# Mutating an antibody Fv against a Bacillales DUF2642 protein

The target was a DUF2642 domain-containing protein from Bacillales: MQMQMPQPVFHIDPYVYQTLQTVVGKKLVVDTPRGTVRGLLADVKPDHIVIKAVDSDSTFFIRIQQIIWIMPE

The starting antibody Fv, numbered sequentially along each chain, was: VH: QVQLQQSGPRLVRPSQTLSLTCAISGDSVTNDDVAWSWIRQSPSRGLEWLGRTHYFKEWLNKYAVSVESRITVNPDTSRNQFTLQLNSVTPEDTALYYCARESTGGGPGHYLDYWGQGTLVTVSS VL: QSALTQPASVSGSPGQSITISCTGTSSDVGNFKVVHWYQQHPDKAPKVLLYEVSKRPSGVSSRFSGSKSGNTASLTISGLQAEDQADYHCQSLGDGALLVFGGGTKLTVL

A model of the two together, with the target as the first chain:
Amino acid sequence: MQMQMPQPVFHIDPYVYQTLQTVVGKKLVVDTPRGTVRGLLADVKPDHIVIKAVDSDSTFFIRIQQIIWIMPE
Amino acid sequence: QVQLQQSGPRLVRPSQTLSLTCAISGDSVTNDDVAWSWIRQSPSRGLEWLGRTHYFKEWLNKYAVSVESRITVNPDTSRNQFTLQLNSVTPEDTALYYCARESTGGGPGHYLDYWGQGTLVTVSS
Amino acid sequence: QSALTQPASVSGSPGQSITISCTGTSSDVGNFKVVHWYQQHPDKAPKVLLYEVSKRPSGVSSRFSGSKSGNTASLTISGLQAEDQADYHCQSLGDGALLVFGGGTKLTVL
Repeated sequence: MQMQMPQPVFHIDPYVYQTLQTVVGKKLVVDTPRGTVRGLLADVKPDHIVIKAVDSDSTFFIRIQQIIWIMPE
Repeated sequence: QVQLQQSGPRLVRPSQTLSLTCAISGDSVTNDDVAWSWIRQSPSRGLEWLGRTHYFKEWLNKYAVSVESRITVNPDTSRNQFTLQLNSVTPEDTALYYCARESTGGGPGHYLDYWGQGTLVTVSS
Repeated sequence: QSALTQPASVSGSPGQSITISCTGTSSDVGNFKVVHWYQQHPDKAPKVLLYEVSKRPSGVSSRFSGSKSGNTASLTISGLQAEDQADYHCQSLGDGALLVFGGGTKLTVL
């Protein structure tokens, strides 16, 4: 018996992606299972967002599937 | 009151770099609630957004796909201005060029609330 | 990025109402996206006429109104006046936060 190799599957939430694009360049709070990040939404990709933090020089690359909610400021 | 004053040459030869300057009064180029943008207008393409620069801890630039390989928008904080550089121009880059303030705060979407006076740039031999 | 579709020209007589359409897709006009409108008189820079579909800046007459349904935004000018003769442009935010304009509409007041 030969095990079938899995094929890659890409899950994109098109309404979350579209909503995030409307708030690029705005400061917001993003909630994730590991905590919140406050910063500027610098970019939106189909699978992740880029947040430049307010409180540090850190840049966060947050998977869209890990976003619980977004609060524009 | 915010005002944008444009300057730069009106004739550029093909393959050279188009360079325009936009001086800001009544606001700061480092105002992180807005971005600073270039738009051009031609009879064949109408209004065409070219790109923006936006300050938040560092300069964040975004460019239209059609020009992204040739365009740079450079802020100058000491003079409170920003410039457009468009490399390797062709006659298709002949247009009326505007700078504008791009609102990124408040509600969804971006709109252009203050515009410069316009600079007609001709690209020809 | 595809331009938004506007009629090339519209015309009306003083006192009439006219409507200018701006059609795109679900990624630039439809759903929760917003559309802005600019008025441009000859030899002048555009100026914002309406923002966020229907909001009027200070100094813009209530004769100008806006709406959106599906993938089409509409600018309505009631009580048409001679000074309304101008070009009108719609604009939205497309994919990747790239601004996209309509082709523009020339309004003639007869």

The structures and binding outcomes here are all predictions, with no experimental measurements behind them.

## Loop contacts with Lys26 and the target backbone

The first step paired heavy-chain G107L with light-chain A97L. The backbone of Gly107 had hydrogen-bonded to target Lys26, and Ala97 had rested against target Val24. The variant was a poorer predicted binder, so the starting design remained the incumbent, the best so far and the base for the next step. The model could not place the variant reliably. Leucine may have been too bulky at either site.

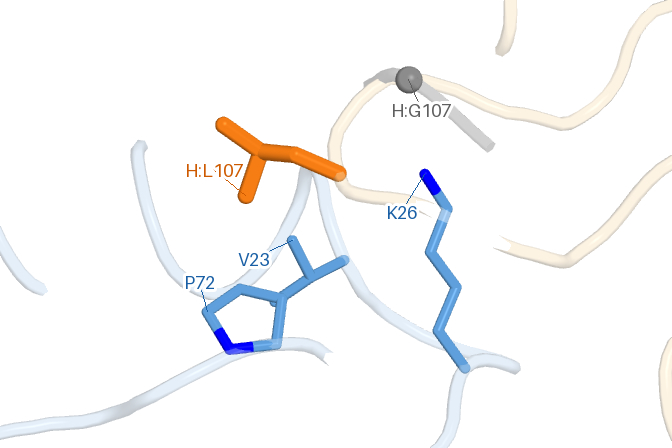
Heavy-chain G107L near target Val23, Lys26 and Pro72, with the old side chain in gray, the new one in orange and target residues in blue. These views use one predicted model apiece and draw its polar contacts as dashes; the text follows the consensus of the predictions, so the two can differ.

Next came heavy-chain K57H/G105D with light-chain F32N. Lys57 had hydrogen-bonded to the target backbone at Ala53, Val54 and Ser56, and the Gly105 backbone to target Lys26. Phe32 had only grazed target Tyr15, Thr19 and Thr22. Predicted affinity decreased, and no dependable complex emerged. Histidine probably could not match lysine's reach to the backbone oxygens, though the other mutations may have contributed.

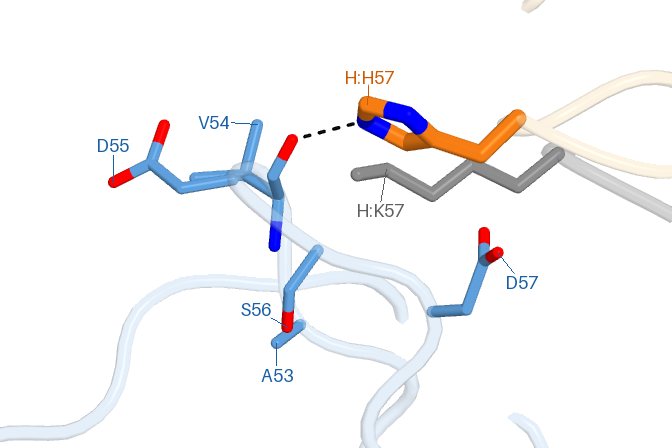
Heavy-chain K57H beside the target stretch from Ala53 to Asp57.

## The light chain and the target helix

Light-chain S27F replaced a CDR-L1 serine that had no lasting contact with the target. The predicted effect was positive, and this design became the incumbent. Phe27 lay against target Gln18, suggesting that the ring covered helix surface beyond serine's reach. Elsewhere, light-chain Asp95 gained hydrogen bonds to target Tyr17 and Gln21, while heavy-chain Lys62 came near the similarly charged target Lys45.

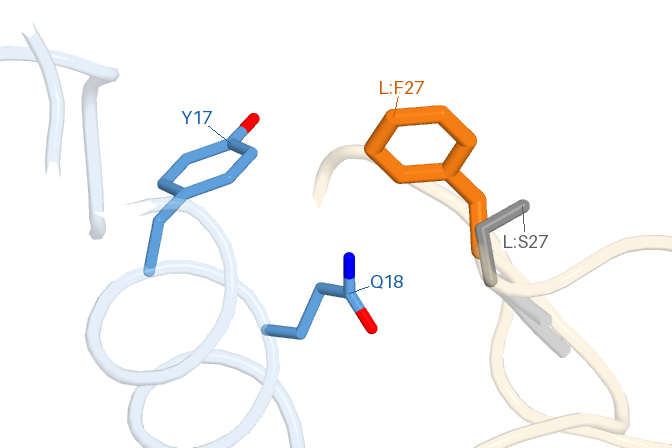
Light-chain S27F with target Tyr17 and Gln18.

In CDR-L3, light-chain L93I altered a leucine that sat against target Thr22. Predicted affinity was essentially unchanged, and leucine stayed. Isoleucine met the same threonine, so this contact apparently tolerated different branching in a nonpolar side chain of equal size.

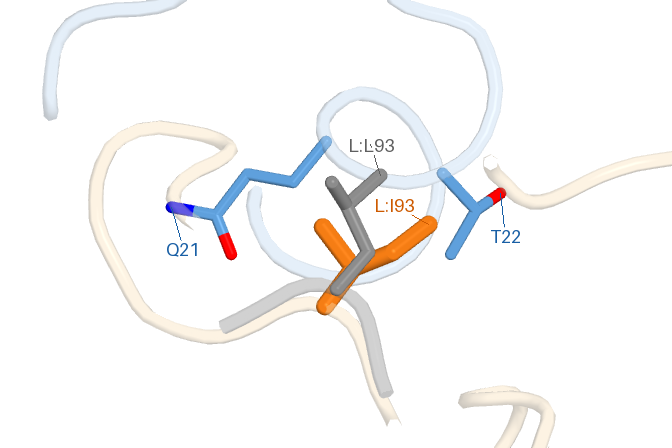
Light-chain L93I next to target Gln21 and Thr22.

The following step was light-chain F32L/K33N/P57A. Phe32 had brushed target Thr19 and Thr22, while Lys33 had packed against Gln18 and Thr22 and hydrogen-bonded to Gln21. Pro57 had made no regular contact. By the model, the variant was about as likely to bind as the incumbent, and it was not kept.

Neither Asn33 nor Ala57 engaged the target, but Leu32 settled against Gln18. The backbones of light-chain Phe27 and Gly96 also gained hydrogen bonds to target Gln18 and Gln21, respectively. These gains may have offset the loss of the lysine.

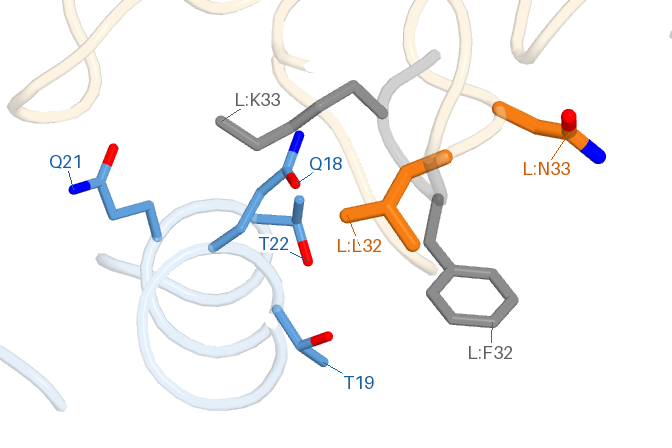
Light-chain F32L/K33N with target Gln18, Thr19, Gln21 and Thr22.

## Heavy-chain CDR-H2 and CDR-H3

Heavy-chain F56I/P108G changed both loops. Phe56 had nestled among target Lys27, Leu40, Lys52 and Val54, and Pro108 had leaned on target Thr22. Predicted affinity fell sharply, and the model found no convincing arrangement for the complex. An aromatic ring can cover both nonpolar residues and the hydrocarbon stems of lysines, which isoleucine may have done less well. Glycine could also have loosened CDR-H3.

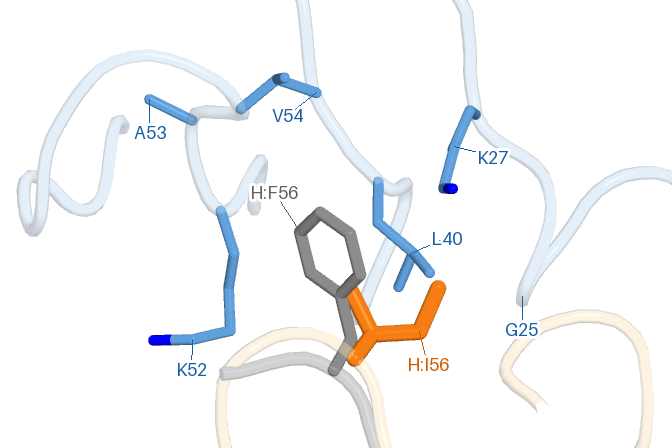
Heavy-chain F56I, overlaid on the earlier design's pose, with target Lys27, Leu40, Lys52 and Val54.

Heavy-chain L60Y was tried alone, at a leucine that lay against target Lys52. The result was expected to be a much weaker binder. Its placement was too uncertain to reveal new contacts, but the larger, more rigid tyrosine may not have fitted beside the target strand.

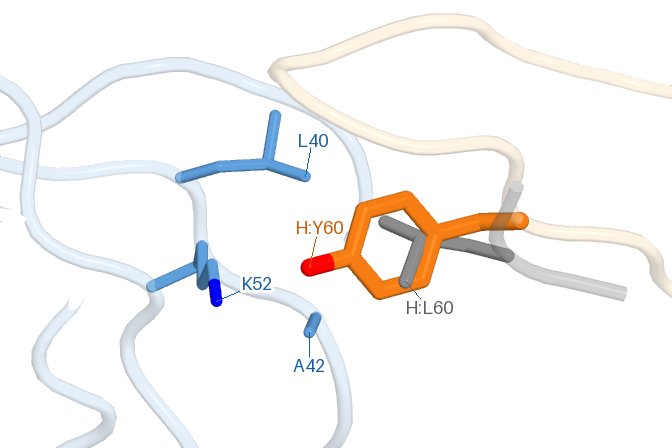
Heavy-chain L60Y near target Leu40, Ala42 and Lys52.

Heavy-chain P108I returned to the proline on target Thr22. The predicted effect was neutral, and the incumbent stood. Ile108 only skimmed target Thr22 and Val23. Light-chain Asn31 lost its packing against target Tyr15, while heavy-chain Lys62 no longer sat near target Lys45, so a lost contact may have been balanced by less repulsion. Proline itself seemed dispensable here.

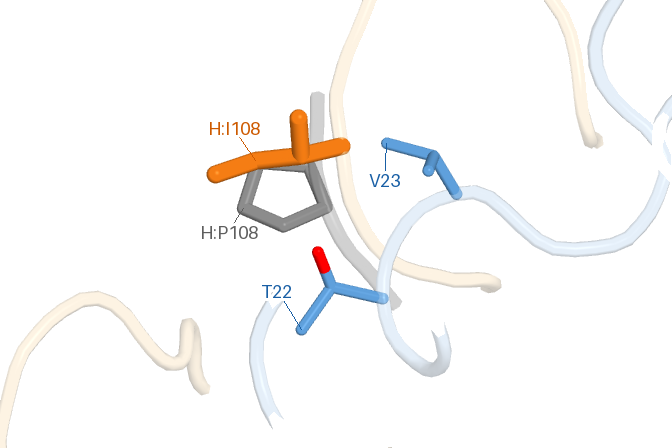
Heavy-chain P108I beside target Thr22 and Val23.

Heavy-chain H54Q/T104S/G106S followed. His54 had rested on target Gly25, Thr104 had lightly touched the target from Val24 to Lys26, and the Gly106 backbone had hydrogen-bonded to Lys26. This was a better predicted binder, and all three mutations were carried forward.

Gln54 kept the packing and added a hydrogen bond to the Gly25 backbone, whereas both serines made only glancing contact with Lys26. Glycine leaves its backbone accessible to a flexible amide, so Gln54 was a plausible contributor, but it was never tested alone.

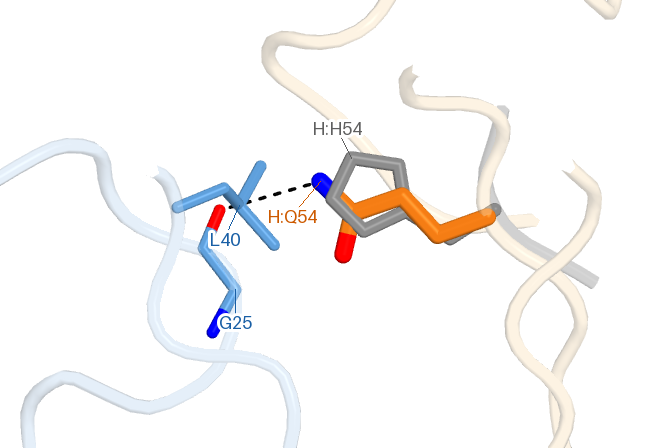
Heavy-chain H54Q with target Gly25 and Leu40.

## The helix side and the strand side

Light-chain F27S removed the ring lying on target Gln18 and restored the original serine. By the model, this variant was less likely to bind. Ser27 again made no sustained contact. Heavy-chain Gly107 regained its backbone hydrogen bond to target Lys26, and heavy-chain Lys62 moved clear of target Lys45, but these shifts did not compensate. The reversal supported the value of the ring in a second background.

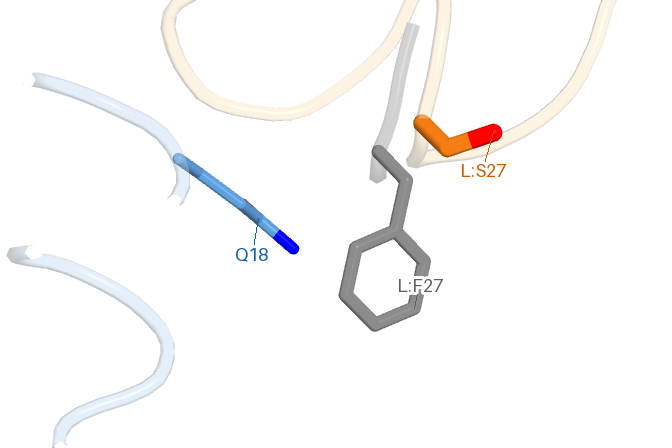
Light-chain F27S next to target Gln18.

Heavy-chain F56R was then combined with light-chain K33H. Phe56 had covered target Lys27, Leu40, Lys52 and Val54, and Lys33 had lain along target Gln18 and Thr22. The predicted effect was strongly negative, with no trustworthy binding geometry. Arginine would have brought positive charge between the target lysines. Since Lys33 had been replaced before at no net cost, suspicion fell mainly on Arg56, although His33 could not be cleared.

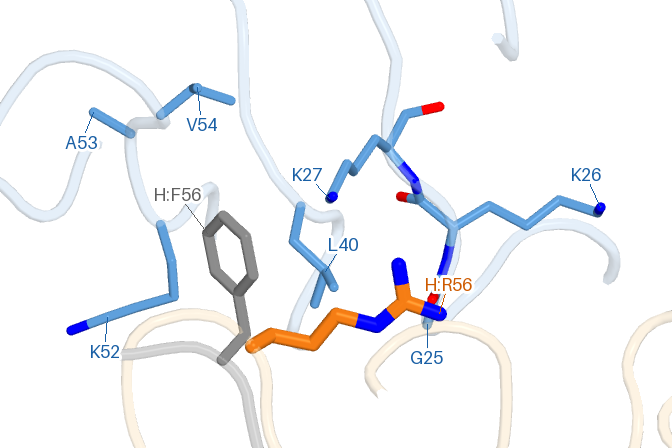
Heavy-chain F56R, superimposed on the earlier design's pose, with target Lys27, Leu40, Lys52 and Val54.

Another step joined heavy-chain K57E/P108T to light-chain G94S. Lys57 had bonded to the target backbone at Ala53, Val54 and Ser56, Pro108 had contacted target Thr22, and Gly94 had just reached target Gln21. The variant was a far poorer predicted binder and could not be placed with confidence. Glutamate cannot donate hydrogen bonds as lysine does, and target Asp55 and Asp57 may have repelled it. Its share of the loss was not isolated.

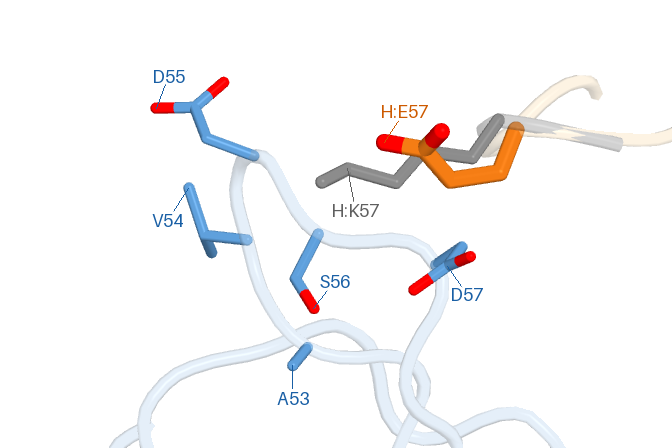
Heavy-chain K57E with target Ala53, Val54, Asp55, Ser56 and Asp57.

Light-chain S26Q/F27T/D95T changed residues facing the helix. Ser26 had grazed target Gln18, Phe27 had packed against it, and Asp95 had hydrogen-bonded to target Tyr17 and Gln21. Predicted affinity went down. Gln26 and Thr27 made no persistent contacts, Thr95 only brushed the aspartate's former partners, and light-chain Lys33 came off Gln18. Losing the ring fitted the F27S result, and losing the carboxylate's hydrogen bonds may have added to the cost.

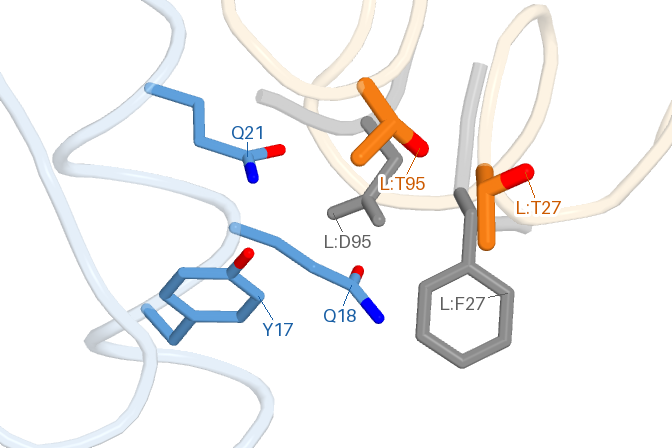
Light-chain F27T/D95T near target Tyr17, Gln18 and Gln21.

Heavy-chain F56Q came with light-chain F27A/A97W. Phe56 had occupied the patch around target Leu40, Phe27 had covered target Gln18, and Ala97 had sat against target Val24. The model rated this design much less likely to bind and gave no reliable complex. Loss of either ring, or crowding by tryptophan, could have been responsible.

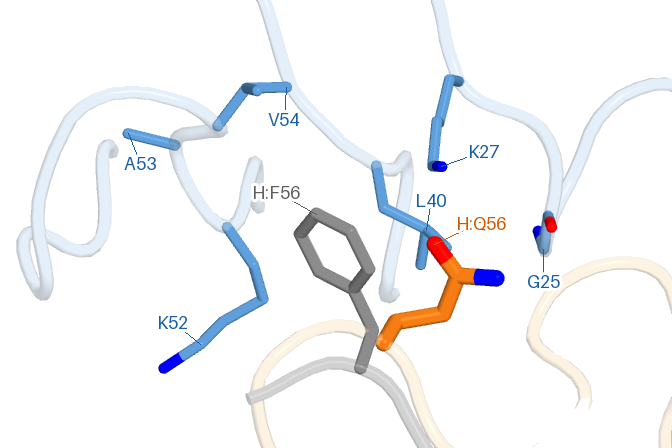
Heavy-chain F56Q, laid over the earlier design's pose, with target Lys27, Leu40, Lys52 and Val54.

In light-chain F32P/G96R, the outgoing phenylalanine had packed against target Gln18 and Thr19, and the glycine had faintly touched target Tyr17 and Gln21. Predicted affinity increased, and both mutations entered the incumbent.

Pro32 kept that packing and extended it to target Tyr15. Arg96 hardly met Gln21, and light-chain Asn31 lost its hydrogen bond to target Gln18. Proline may have held CDR-L1 in a shape that suited the helix, though its effect could not be separated from that of arginine.

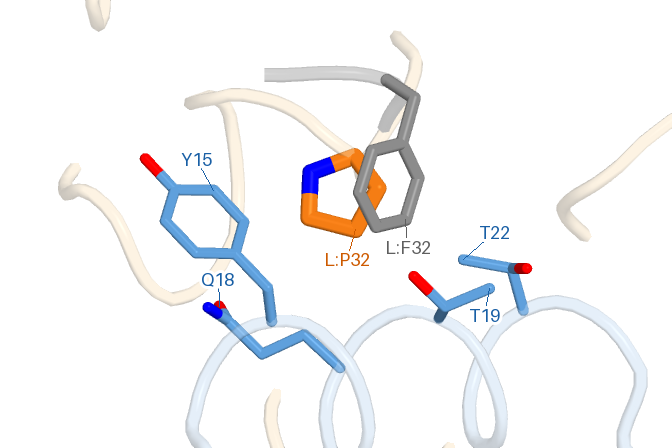
Light-chain F32P with target Tyr15, Gln18, Thr19 and Thr22.

## Around target Lys26 and Lys27

Heavy-chain S104E replaced a serine that by now both hydrogen-bonded to target Lys26 and packed against it. The variant was expected to be a weaker binder. Glu104 kept the packing but lost the hydrogen bond and formed no salt bridge, while light-chain Leu93 gained contact with target Gln21. The longer side chain probably could not position its charge to pair with the lysine.

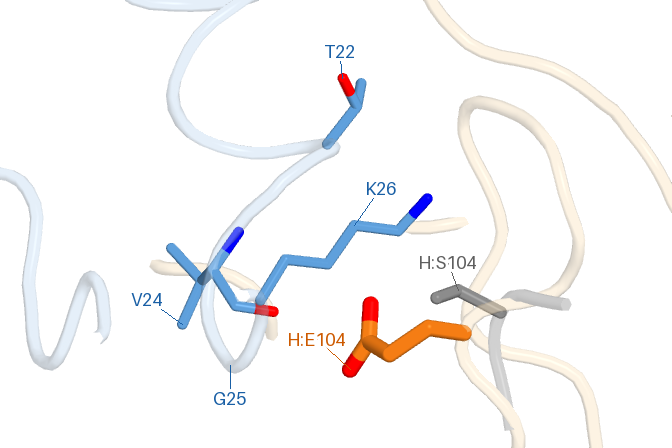
Heavy-chain S104E near target Thr22, Val24, Gly25 and Lys26.

Heavy-chain D32S/Q54Y/S106R touched each of that chain's binding loops. Asp32 had formed a salt bridge with target Lys27, Gln54 had hydrogen-bonded to the backbone of target Gly25, and Ser106 had skimmed target Lys26. Predicted affinity decreased steeply, and the incumbent stayed.

Ser32 lost the salt bridge, Tyr54 packed against target Leu40 instead of Gly25, and Arg106 only grazed target Lys26 and Glu73. Hydrogen bonds from heavy-chain Ser104 to target Lys26 and from heavy-chain Gly109 to target Thr22 also vanished. Together, these losses probably outweighed the renewed contacts of heavy-chain Leu60 and Gly107 with target Lys52 and Lys26.

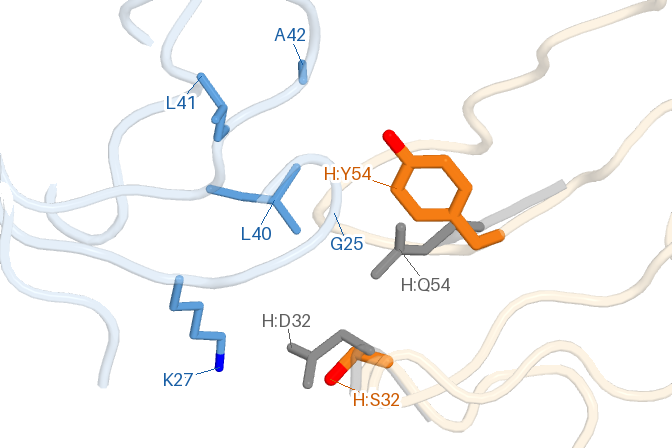
Heavy-chain D32S/Q54Y with target Gly25, Lys27, Leu40, Leu41 and Ala42.

## The whole interface

The best design carried heavy-chain H54Q/T104S/G106S and light-chain S27F/F32P/G96R. It was a far better predicted binder than the starting Fv, with a moderately confident modelled interface.

Its sequence was: VH: QVQLQQSGPRLVRPSQTLSLTCAISGDSVTNDDVAWSWIRQSPSRGLEWLGRTQYFKEWLNKYAVSVESRITVNPDTSRNQFTLQLNSVTPEDTALYYCARESSGSGPGHYLDYWGQGTLVTVSS VL: QSALTQPASVSGSPGQSITISCTGTSFDVGNPKVVHWYQQHPDKAPKVLLYEVSKRPSGVSSRFSGSKSGNTASLTISGLQAEDQADYHCQSLGDRALLVFGGGTKLTVL

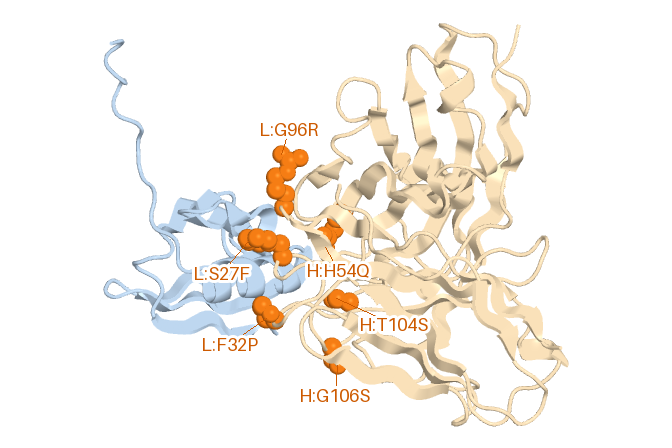
The final complex, with the target in pale blue, the binder in pale orange and side chains that differ from the start as orange spheres.

On the target's strands and adjoining loop, the predictions favored an aromatic ring at heavy-chain 56 and a long, positive hydrogen-bond donor at 57. Every variant that replaced either fared worse, though always alongside other mutations. Around them, heavy-chain Asp32, Glu58 and Lys62 paired with target Lys27, Lys52 and Asp43, and heavy-chain Gln54 offered an amide to the Gly25 backbone. Near target Lys26, the model preferred small residues at heavy-chain 104 to 107.

On the helix, the best-supported preference was phenylalanine at light-chain 27, against target Gln18. The favored light chain also had proline at 32, a hydrogen-bonding aspartate at 95 and a small alanine at 97, while leucine or isoleucine served at 93.

The predictions argued against tyrosine at heavy-chain 60 and glutamate at heavy-chain 104, each tested alone. Less directly, they also discouraged adding bulk at light-chain 97 or giving up the polar contacts with target Gly25 and Lys27.